# Mutational analysis of a nanobody designed against a PqqD family protein

The target was a PqqD family protein from Pseudomonadota.

Target sequence: MLELSTVVKRSSQQVACNLNDEVALLHLDSALYFGLQGVGAQIWSGLEEPRSVADICNDIVRDFDVAPAECRTDVIKFLASLQEAGLIEAVV

Starting nanobody (VHH), numbered sequentially along the chain: ELQLVESGGGLVQAGGSLTVSCAASGFTKDADSTGWSRQAPGKERELVAGIDPTGVENYADTVKGRFTISRDNAKNTLYLQMNSLKPEDTAMYYCARLERIGRRVPLGIWYWGQGTQVTVSG

In silico complex, binder last:
Amino acid sequence: MLELSTVVKRSSQQVACNLNDEVALLHLDSALYFGLQGVGAQIWSGLEEPRSVADICNDIVRDFDVAPAECRTDVIKFLASLQEAGLIEAVV
Amino acid sequence: ELQLVESGGGLVQAGGSLTVSCAASGFTKDADSTGWSRQAPGKERELVAGIDPTGVENYADTVKGRFTISRDNAKNTLYLQMNSLKPEDTAMYYCARLERIGRRVPLGIWYWGQGTQVTVSG
């Protein structure tokens, strides 16, 4: 389970392409295509460097009218889905 | 591992029929929306048919009345029945799946597979 202090980074097993306001991702091992848009695409773009879950959440709370606890819940679920898909990894 | 595997494509004569299917595996929750898109060589990808979370079907104007989308949740399989096929329907057909993740933050992930080729001769 991802914690607020967990630092995440993009997996080396993907390639990304920007398409207008979206990001298209290909996972090299599974050959699945993924699409992120809006806030999800912005989170992905911010992972050009490793970032903590807390920092990601702080950026979103700053930009959206959402309670921090609800933001954390949503962002943690999103990041967990990306991790399950092999698109991001936790930094040890 | 997550997979979306399209199958059932092939060569068919104009006026013919074909069913393509998409088997999903490794997904632990139901899709919010699922559907089919297609891309012909040198053209932009276009949405063909979809099913929203409430089960409402939608179709591109170019295929209405000819194509029928359906799903079998027990088998995690999506179908597209294509009737009265035209050469213009020649394309790679991709299964697409949307999982909406955020309740308050608009977060979602689209998934799609490698596609299955449908070629309509005539």

All structures and binding effects described here are model predictions, and experiments might show otherwise.

## 1. A31P + E99D + G102S + G108S

With A31P + E99D + G102S + G108S, the binder was predicted to hold the target more firmly than the starting design did. In CDR3, where the glycines had only grazed the target, Ser102 hydrogen-bonded to target Asp74 and Ser108 made a backbone hydrogen bond with target Gln37. Backbone hydrogen bonds from binder residues 103–105 to Asp74 were lost. Binder positions 31 (CDR1) and 99 (CDR3) had no persistent contact before or after. The serines were plausible contributors, although neither was tested alone. All four mutations were carried forward.

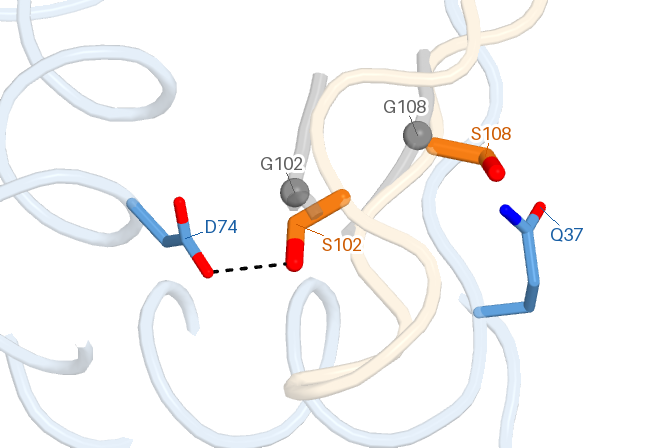
G108S and G102S, with old side chains in gray, new ones in orange and target Gln37 and Asp74 in blue. Throughout, dashed lines are the polar contacts of just the one model drawn; a bond that most other predictions lack is treated as absent in the text.

## 2. G26N + L107N

The G26N + L107N mutant's predicted affinity sank far below that of the best design so far. Binder Leu107 in CDR3 had rested against target Val39 and Phe78, whereas Gly26 in CDR1 had only brushed target Glu84. The mutant could not be placed reliably on the target. A polar amide probably suited the hydrophobic site at 107 poorly, but G26N may have contributed.

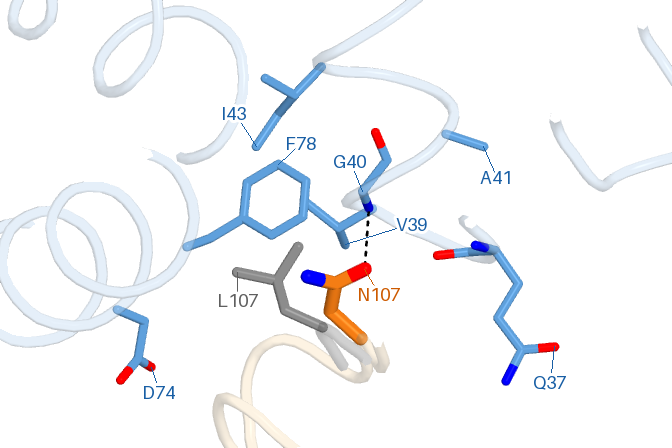
L107N with target Val39, Ile43, Asp74 and Phe78.

## 3. N58T + P106G

In modelled binding, N58T + P106G outperformed the best design so far, and both mutations were kept. Binder Pro106 in CDR3 had lain against target Val39 and Phe64, while Gly106 merely skimmed target Gln37. Position 58 in CDR2 stayed off the interface. These contacts did not explain the gain, although glycine may have let the loop relax.

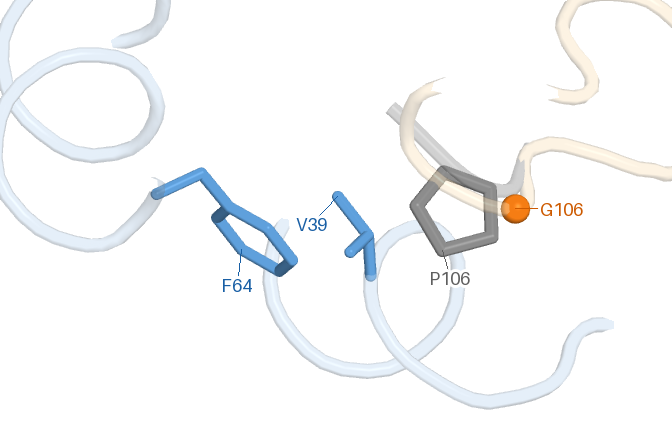
P106G with target Val39 and Phe64.

## 4. S102M + R104P + V105D + W110M

With S102M + R104P + V105D + W110M, the binder was predicted to hold the target far less firmly than the best design so far. No dependable binding mode emerged. These CDR3 mutations removed the Ser102 hydroxyl, the Arg104 salt bridges to target Glu70 and Asp74, and the Trp110 ring near target Gly35. Binder Asp105 also added negative charge near the acidic pair, so repulsion may have compounded the losses.

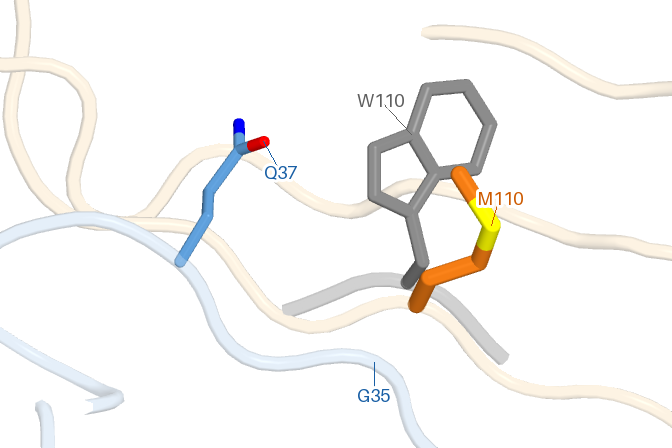
W110M with target Gly35 and Gln37.

## 5. I101Y + G106I + I109T + Y111F

The computed affinity of I101Y + G106I + I109T + Y111F fell far below that of the best design so far, and the complex was poorly defined. In CDR3, Ile101 had contacted target Lys77 and Phe78, Ile109 target Leu36 and Phe78, and Tyr111 target Phe34. Altered size and polarity probably disturbed this largely hydrophobic fit, and replacing binder Gly106 may have constrained the loop.

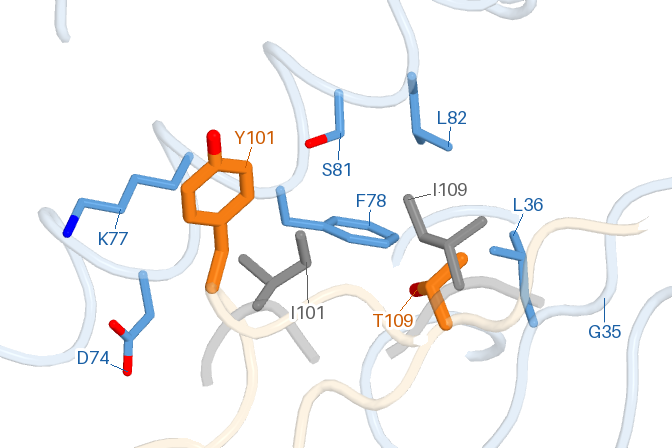
I109T and I101Y with target Leu36, Lys77, Phe78 and Leu82.

## 6. S102N + S108Y

In predicted binding, S102N + S108Y greatly underperformed the best design so far. Binder Asn102 kept a hydrogen bond to target Asp74 and also reached Glu70, while binder Tyr108, like the serine, touched the target only lightly. However, binder Arg104 lost its salt bridge to Asp74 and its packing against Glu70, and binder Leu107 lost contact with target Val75. Disturbance of these neighbours may have outweighed the added hydrogen bond.

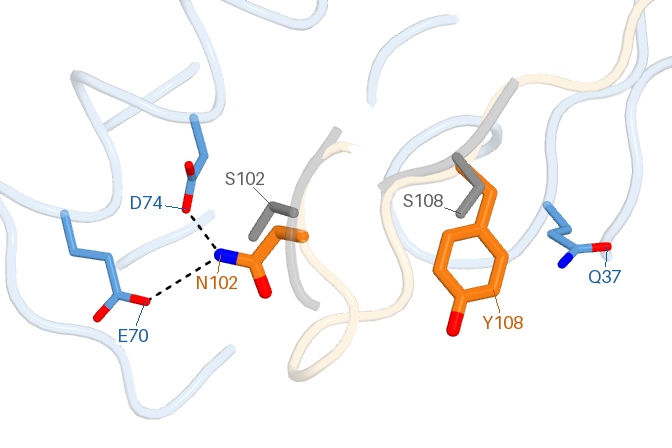
S108Y and S102N with target Gln37, Glu70 and Asp74.

## 7. I101Y + S102F + S108E + I109Y

With I101Y + S102F + S108E + I109Y, the binder's modelled grip was far weaker than that of the best design so far. Its placement was uncertain. Aromatic rings replaced both CDR3 isoleucines beside target Phe78 and the serine bonded to target Asp74, while peripheral binder position 108 acquired a charge. Crowding against the target helix was a plausible cause.

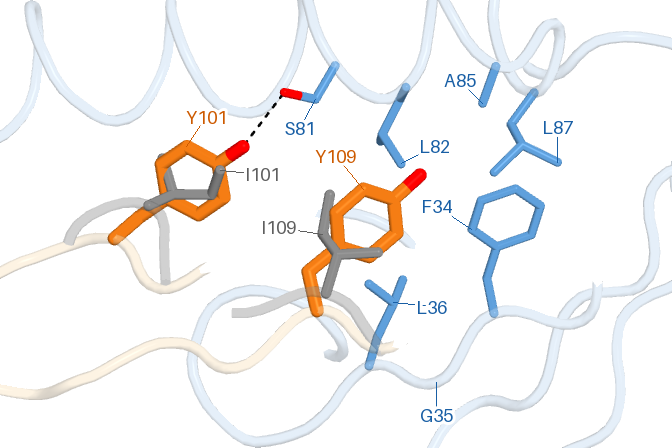
I109Y and I101Y with target Phe34, Leu36, Ser81 and Leu82.

## 8. R104G

The R104G mutant's predicted affinity dropped below that of the best design so far. Binder Arg104 had formed salt bridges with target Glu70 and Asp74, which glycine scarcely reached. New hydrogen bonds, from the binder's Val105 backbone to Asp74 and from its Ser108 to target Gln37, did not compensate. This single mutation suggested that a long, positive side chain was useful beside the acidic pair.

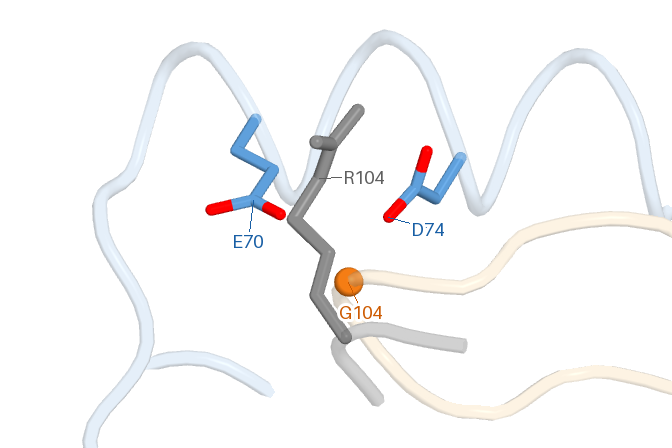
R104G with target Glu70 and Asp74.

## 9. R104Y + I109K + W110L + Y111W

In computed binding, R104Y + I109K + W110L + Y111W lagged far behind the best design so far, and no credible complex was obtained. The binder lost its Arg104 charge, and lysine replaced Ile109 beside target Leu36 and Phe78, where burying a charge would probably be costly. The binder side chains adjoining target Phe34 and Gly35 changed too, so the cause could not be assigned.

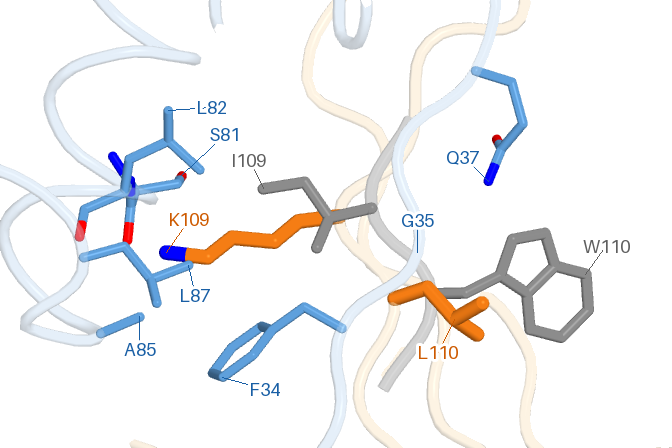
W110L and I109K, superimposed on the earlier design's pose, with target Phe34, Gly35, Gln37 and Leu82.

## 10. R104P + W110R

With R104P + W110R, the binder was expected to hold the target far less firmly than the best design so far. Binder Arg110 preserved the main-chain hydrogen bond with target Gly35, adding a salt bridge to target Glu22 and a hydrogen bond to target Gln37. Binder Pro104 still touched target Glu70 but could form no salt bridges. Lost charge pairing or a restricted backbone may have been responsible, although a cost from Arg110 could not be excluded.

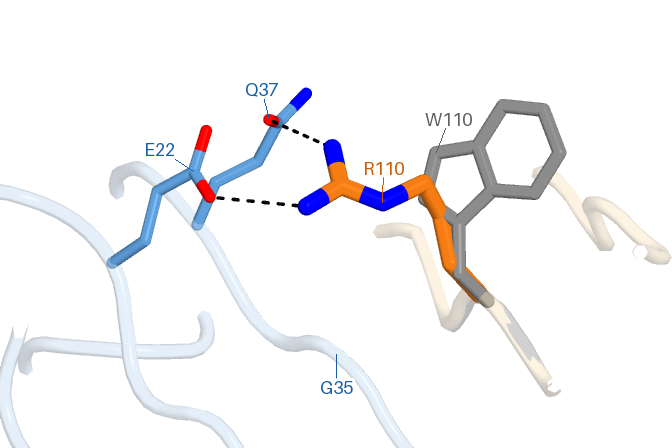
W110R with target Glu22, Gly35 and Gln37.

## 11. F27A + S108Y + I109R + Y111L

The modelled affinity of F27A + S108Y + I109R + Y111L sank far below that of the best design so far, leaving the binding geometry unresolved. Binder Phe27 (CDR1) and Ser108 had made only glancing contacts, whereas binder Ile109 and Tyr111 had covered the target's Leu36, Phe78 and Phe34. Introducing a charge and removing an aromatic ring may both have harmed the fit to this nonpolar surface.

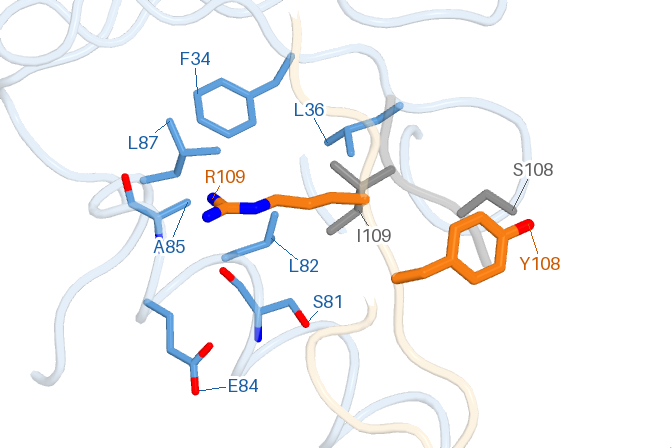
S108Y and I109R, superimposed on the earlier design's pose, with target Phe34, Leu36, Leu82 and Glu84.

## 12. I101D + L107F

In predicted binding, I101D + L107F greatly underperformed the best design so far and gave no trustworthy pose. Binder Ile101 had leaned on target Lys77 and Phe78, and binder Leu107 had sat among target Val39, Asp74, Val75 and Phe78. Despite the nearby lysine, aspartate probably replaced the isoleucine's nonpolar surface poorly, and phenylalanine may have been too bulky for the leucine's site.

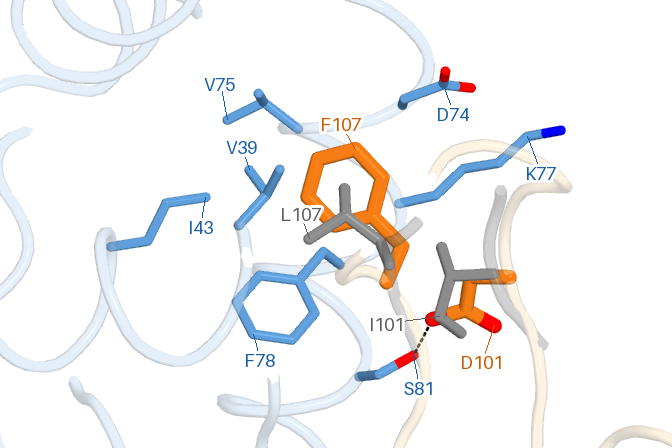
L107F and I101D with target Val39, Val75, Lys77 and Phe78.

## 13. T28W + L107R + W110Q + Y111G

With T28W + L107R + W110Q + Y111G, the binder's computed hold was far weaker than that of the best design so far. Its new contacts could not be established. Arginine brought charge to the mostly hydrophobic site of binder Leu107, and glycine removed the side chain that had met target Phe34, both plausible penalties. Binder Thr28 in CDR1 had only grazed target Glu84, and binder Trp110 had paired with target Gly35.

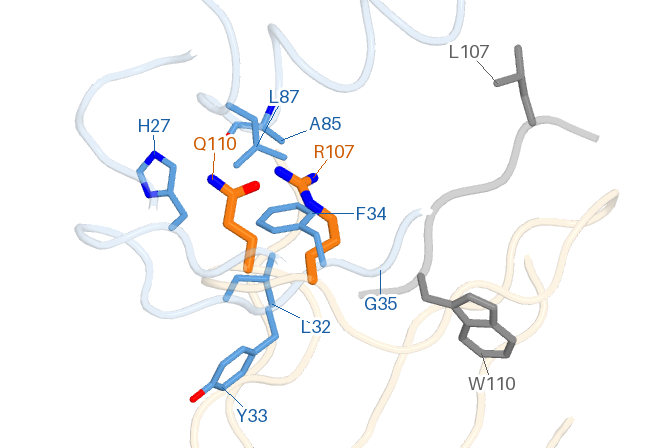
L107R and W110Q, superimposed on the earlier design's pose, with target Leu32, Tyr33, Phe34 and Gly35.

## 14. L107M + Y111K

The L107M + Y111K mutant's predicted affinity fell far below that of the best design so far. Binder Met107 retained the leucine's contacts except for target Val75, and binder Lys111 still met target Phe34. Framework Leu2 lost contact with target Leu32. These modest changes did not readily explain so large a loss, though flexible side chains may have fitted less snugly.

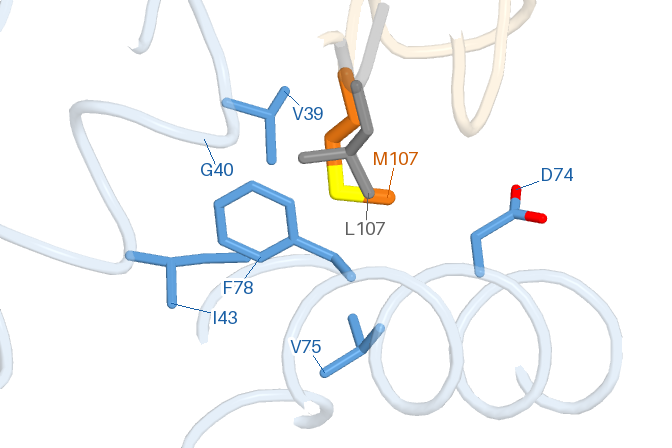
L107M with target Val39, Asp74, Val75 and Phe78.

## 15. W110Q

The W110Q mutant's modelled binding roughly paralleled that of the best design so far, and the mutation was not kept. Binder Gln110 retained the main-chain hydrogen bond with target Gly35 and also bonded to target Gln37, while binder Leu107 lost contact with target Val75. The backbone at position 110 therefore appeared to matter more than the indole ring.

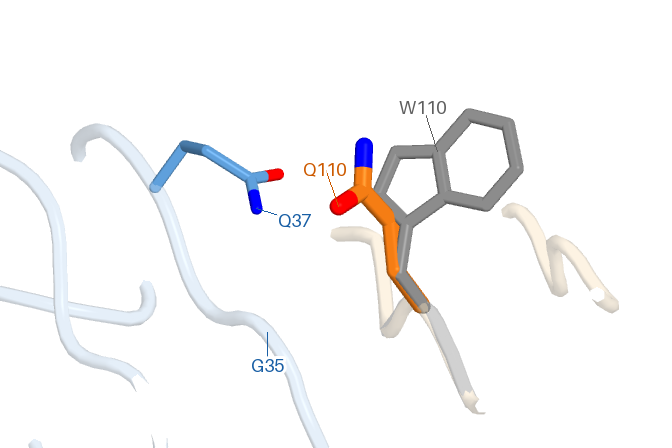
W110Q with target Gly35 and Gln37.

## 16. T28V + R104L + I109L + W110M

With T28V + R104L + I109L + W110M, the binder was predicted to hold the target far less firmly than the best design so far. No reliable arrangement was found. Binder Leu104 could not replace the arginine's salt bridges, and the different branching of Leu109 may have fitted target Leu36 and Phe78 less well. Any effects at binder positions 28 and 110 could not be separated.

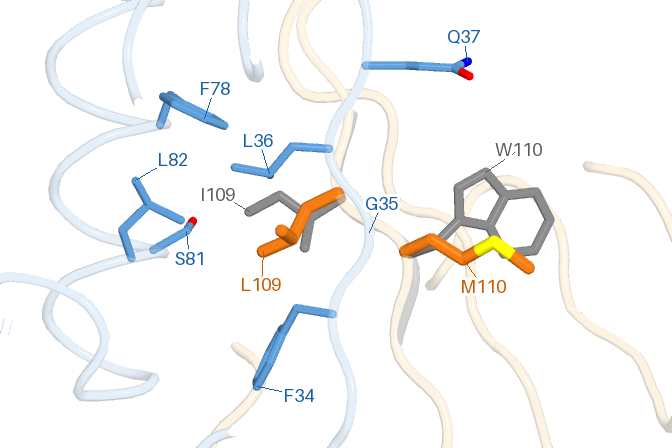
I109L and W110M with target Gly35, Leu36, Gln37 and Phe78.

## 17. R104K + L107F

The computed affinity of R104K + L107F dropped far below that of the best design so far. Binder Lys104 kept the salt bridge to target Glu70 but not to Asp74. Binder Phe107 retained the leucine's contacts and also reached target Gly40 and Ile43, while framework Leu2 parted from target Leu32. The ring's wider contacts may have reflected crowding, and lysine may have bridged the acids less well than arginine's broad guanidinium group.

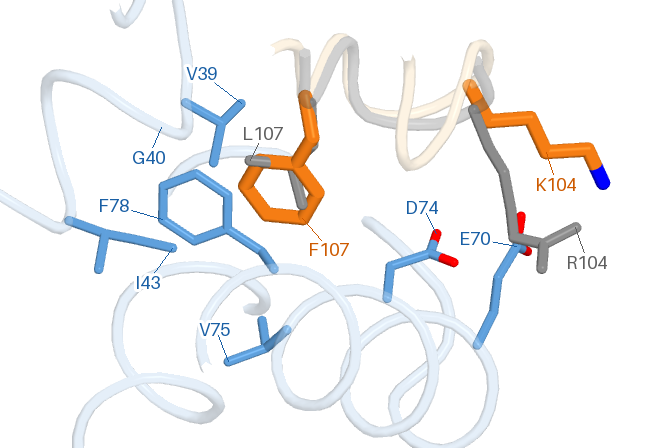
L107F and R104K with target Val39, Ile43, Glu70, Asp74 and Phe78.

## 18. T34V + T54D + S102R + V105T

In predicted binding, T34V + T54D + S102R + V105T roughly matched the best design so far and was not adopted. Binder Arg102 formed salt bridges with target Glu70 and Asp74, while binder Arg104 lost its bridge to Asp74, suggesting that one arginine partly replaced the other. Binder Thr105, like the valine, made only slight contact, and positions 34 (CDR1) and 54 (CDR2) remained off the interface.

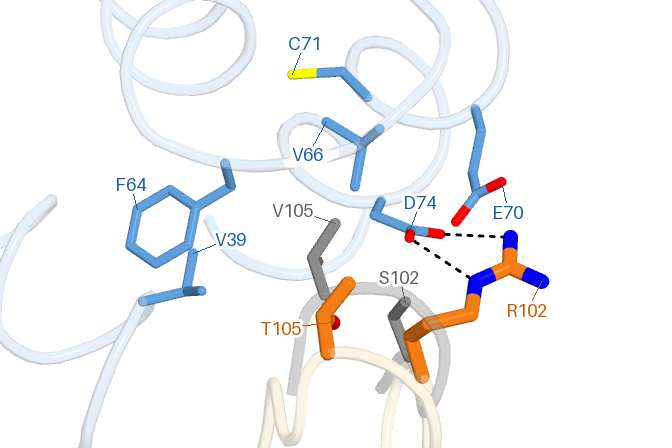
S102R and V105T with target Val39, Val66, Glu70 and Asp74.

## 19. S33L

With S33L, the binder was predicted to hold the target more firmly than the best design so far, and the mutation was kept. Neither serine nor leucine at this CDR1 position made lasting contact with the target, so contacts did not explain the gain. Leucine may have improved packing within the nanobody.

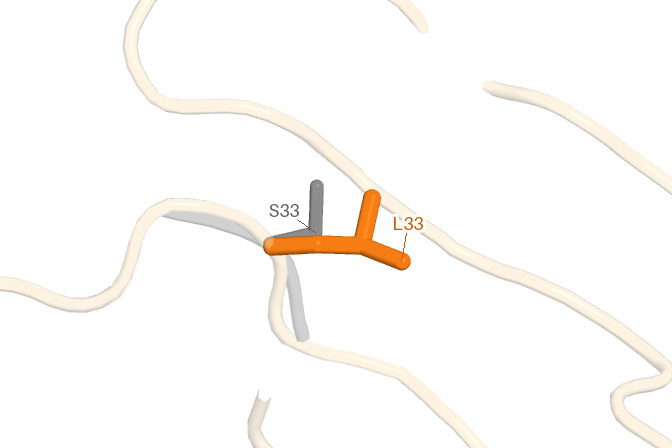
S33L, with no target residue near enough to be shown.

## Final design

Mutant 19 was the best design overall, with far stronger predicted binding than the starting design and a confidently modelled interface. It carried A31P + S33L + N58T + E99D + G102S + P106G + G108S.

Final sequence: ELQLVESGGGLVQAGGSLTVSCAASGFTKDPDLTGWSRQAPGKERELVAGIDPTGVETYADTVKGRFTISRDNAKNTLYLQMNSLKPEDTAMYYCARLDRISRRVGLSIWYWGQGTQVTVSG

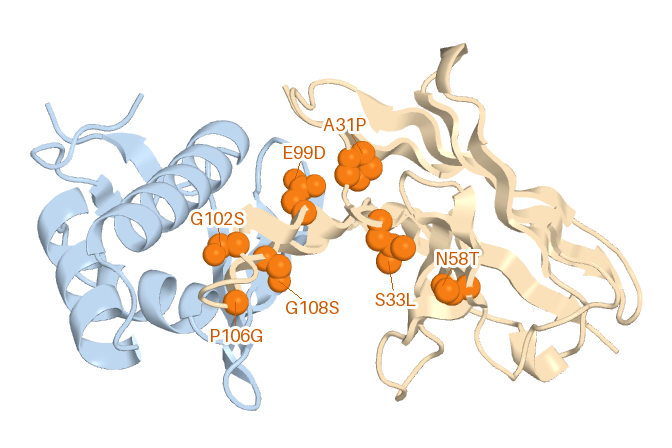
The final complex, with the target in pale blue, the binder in pale orange and side chains that differ from the start as orange spheres.

## What the target wants from a binder

The predictions favored branched aliphatic side chains around target Phe78, supplied by binder Ile101, Leu107 and Ile109, together with binder Tyr111 against target Phe34. Every mutant that altered one of these fared far worse, although each carried other mutations as well.

At target Glu70 and Asp74, they favored arginine at binder position 104, supported by a hydrogen-bonding serine at 102, where arginine was also tolerated in one combination. Along the target's strand, binder residues 110 and 112 paired through their backbones with target Gly35 and Tyr33, respectively, and glutamine served about as well as tryptophan at 110. Framework Leu2 and Leu4 covered target Leu32. Small residues at binder positions 106 and 108 accompanied predicted gains, and binder Leu33 helped from outside the interface.

The predictions argued against charge, polarity or extra bulk in the hydrophobic cluster, and against removing binder Arg104. They also gave little reason to pursue new contacts at the expense of existing ones.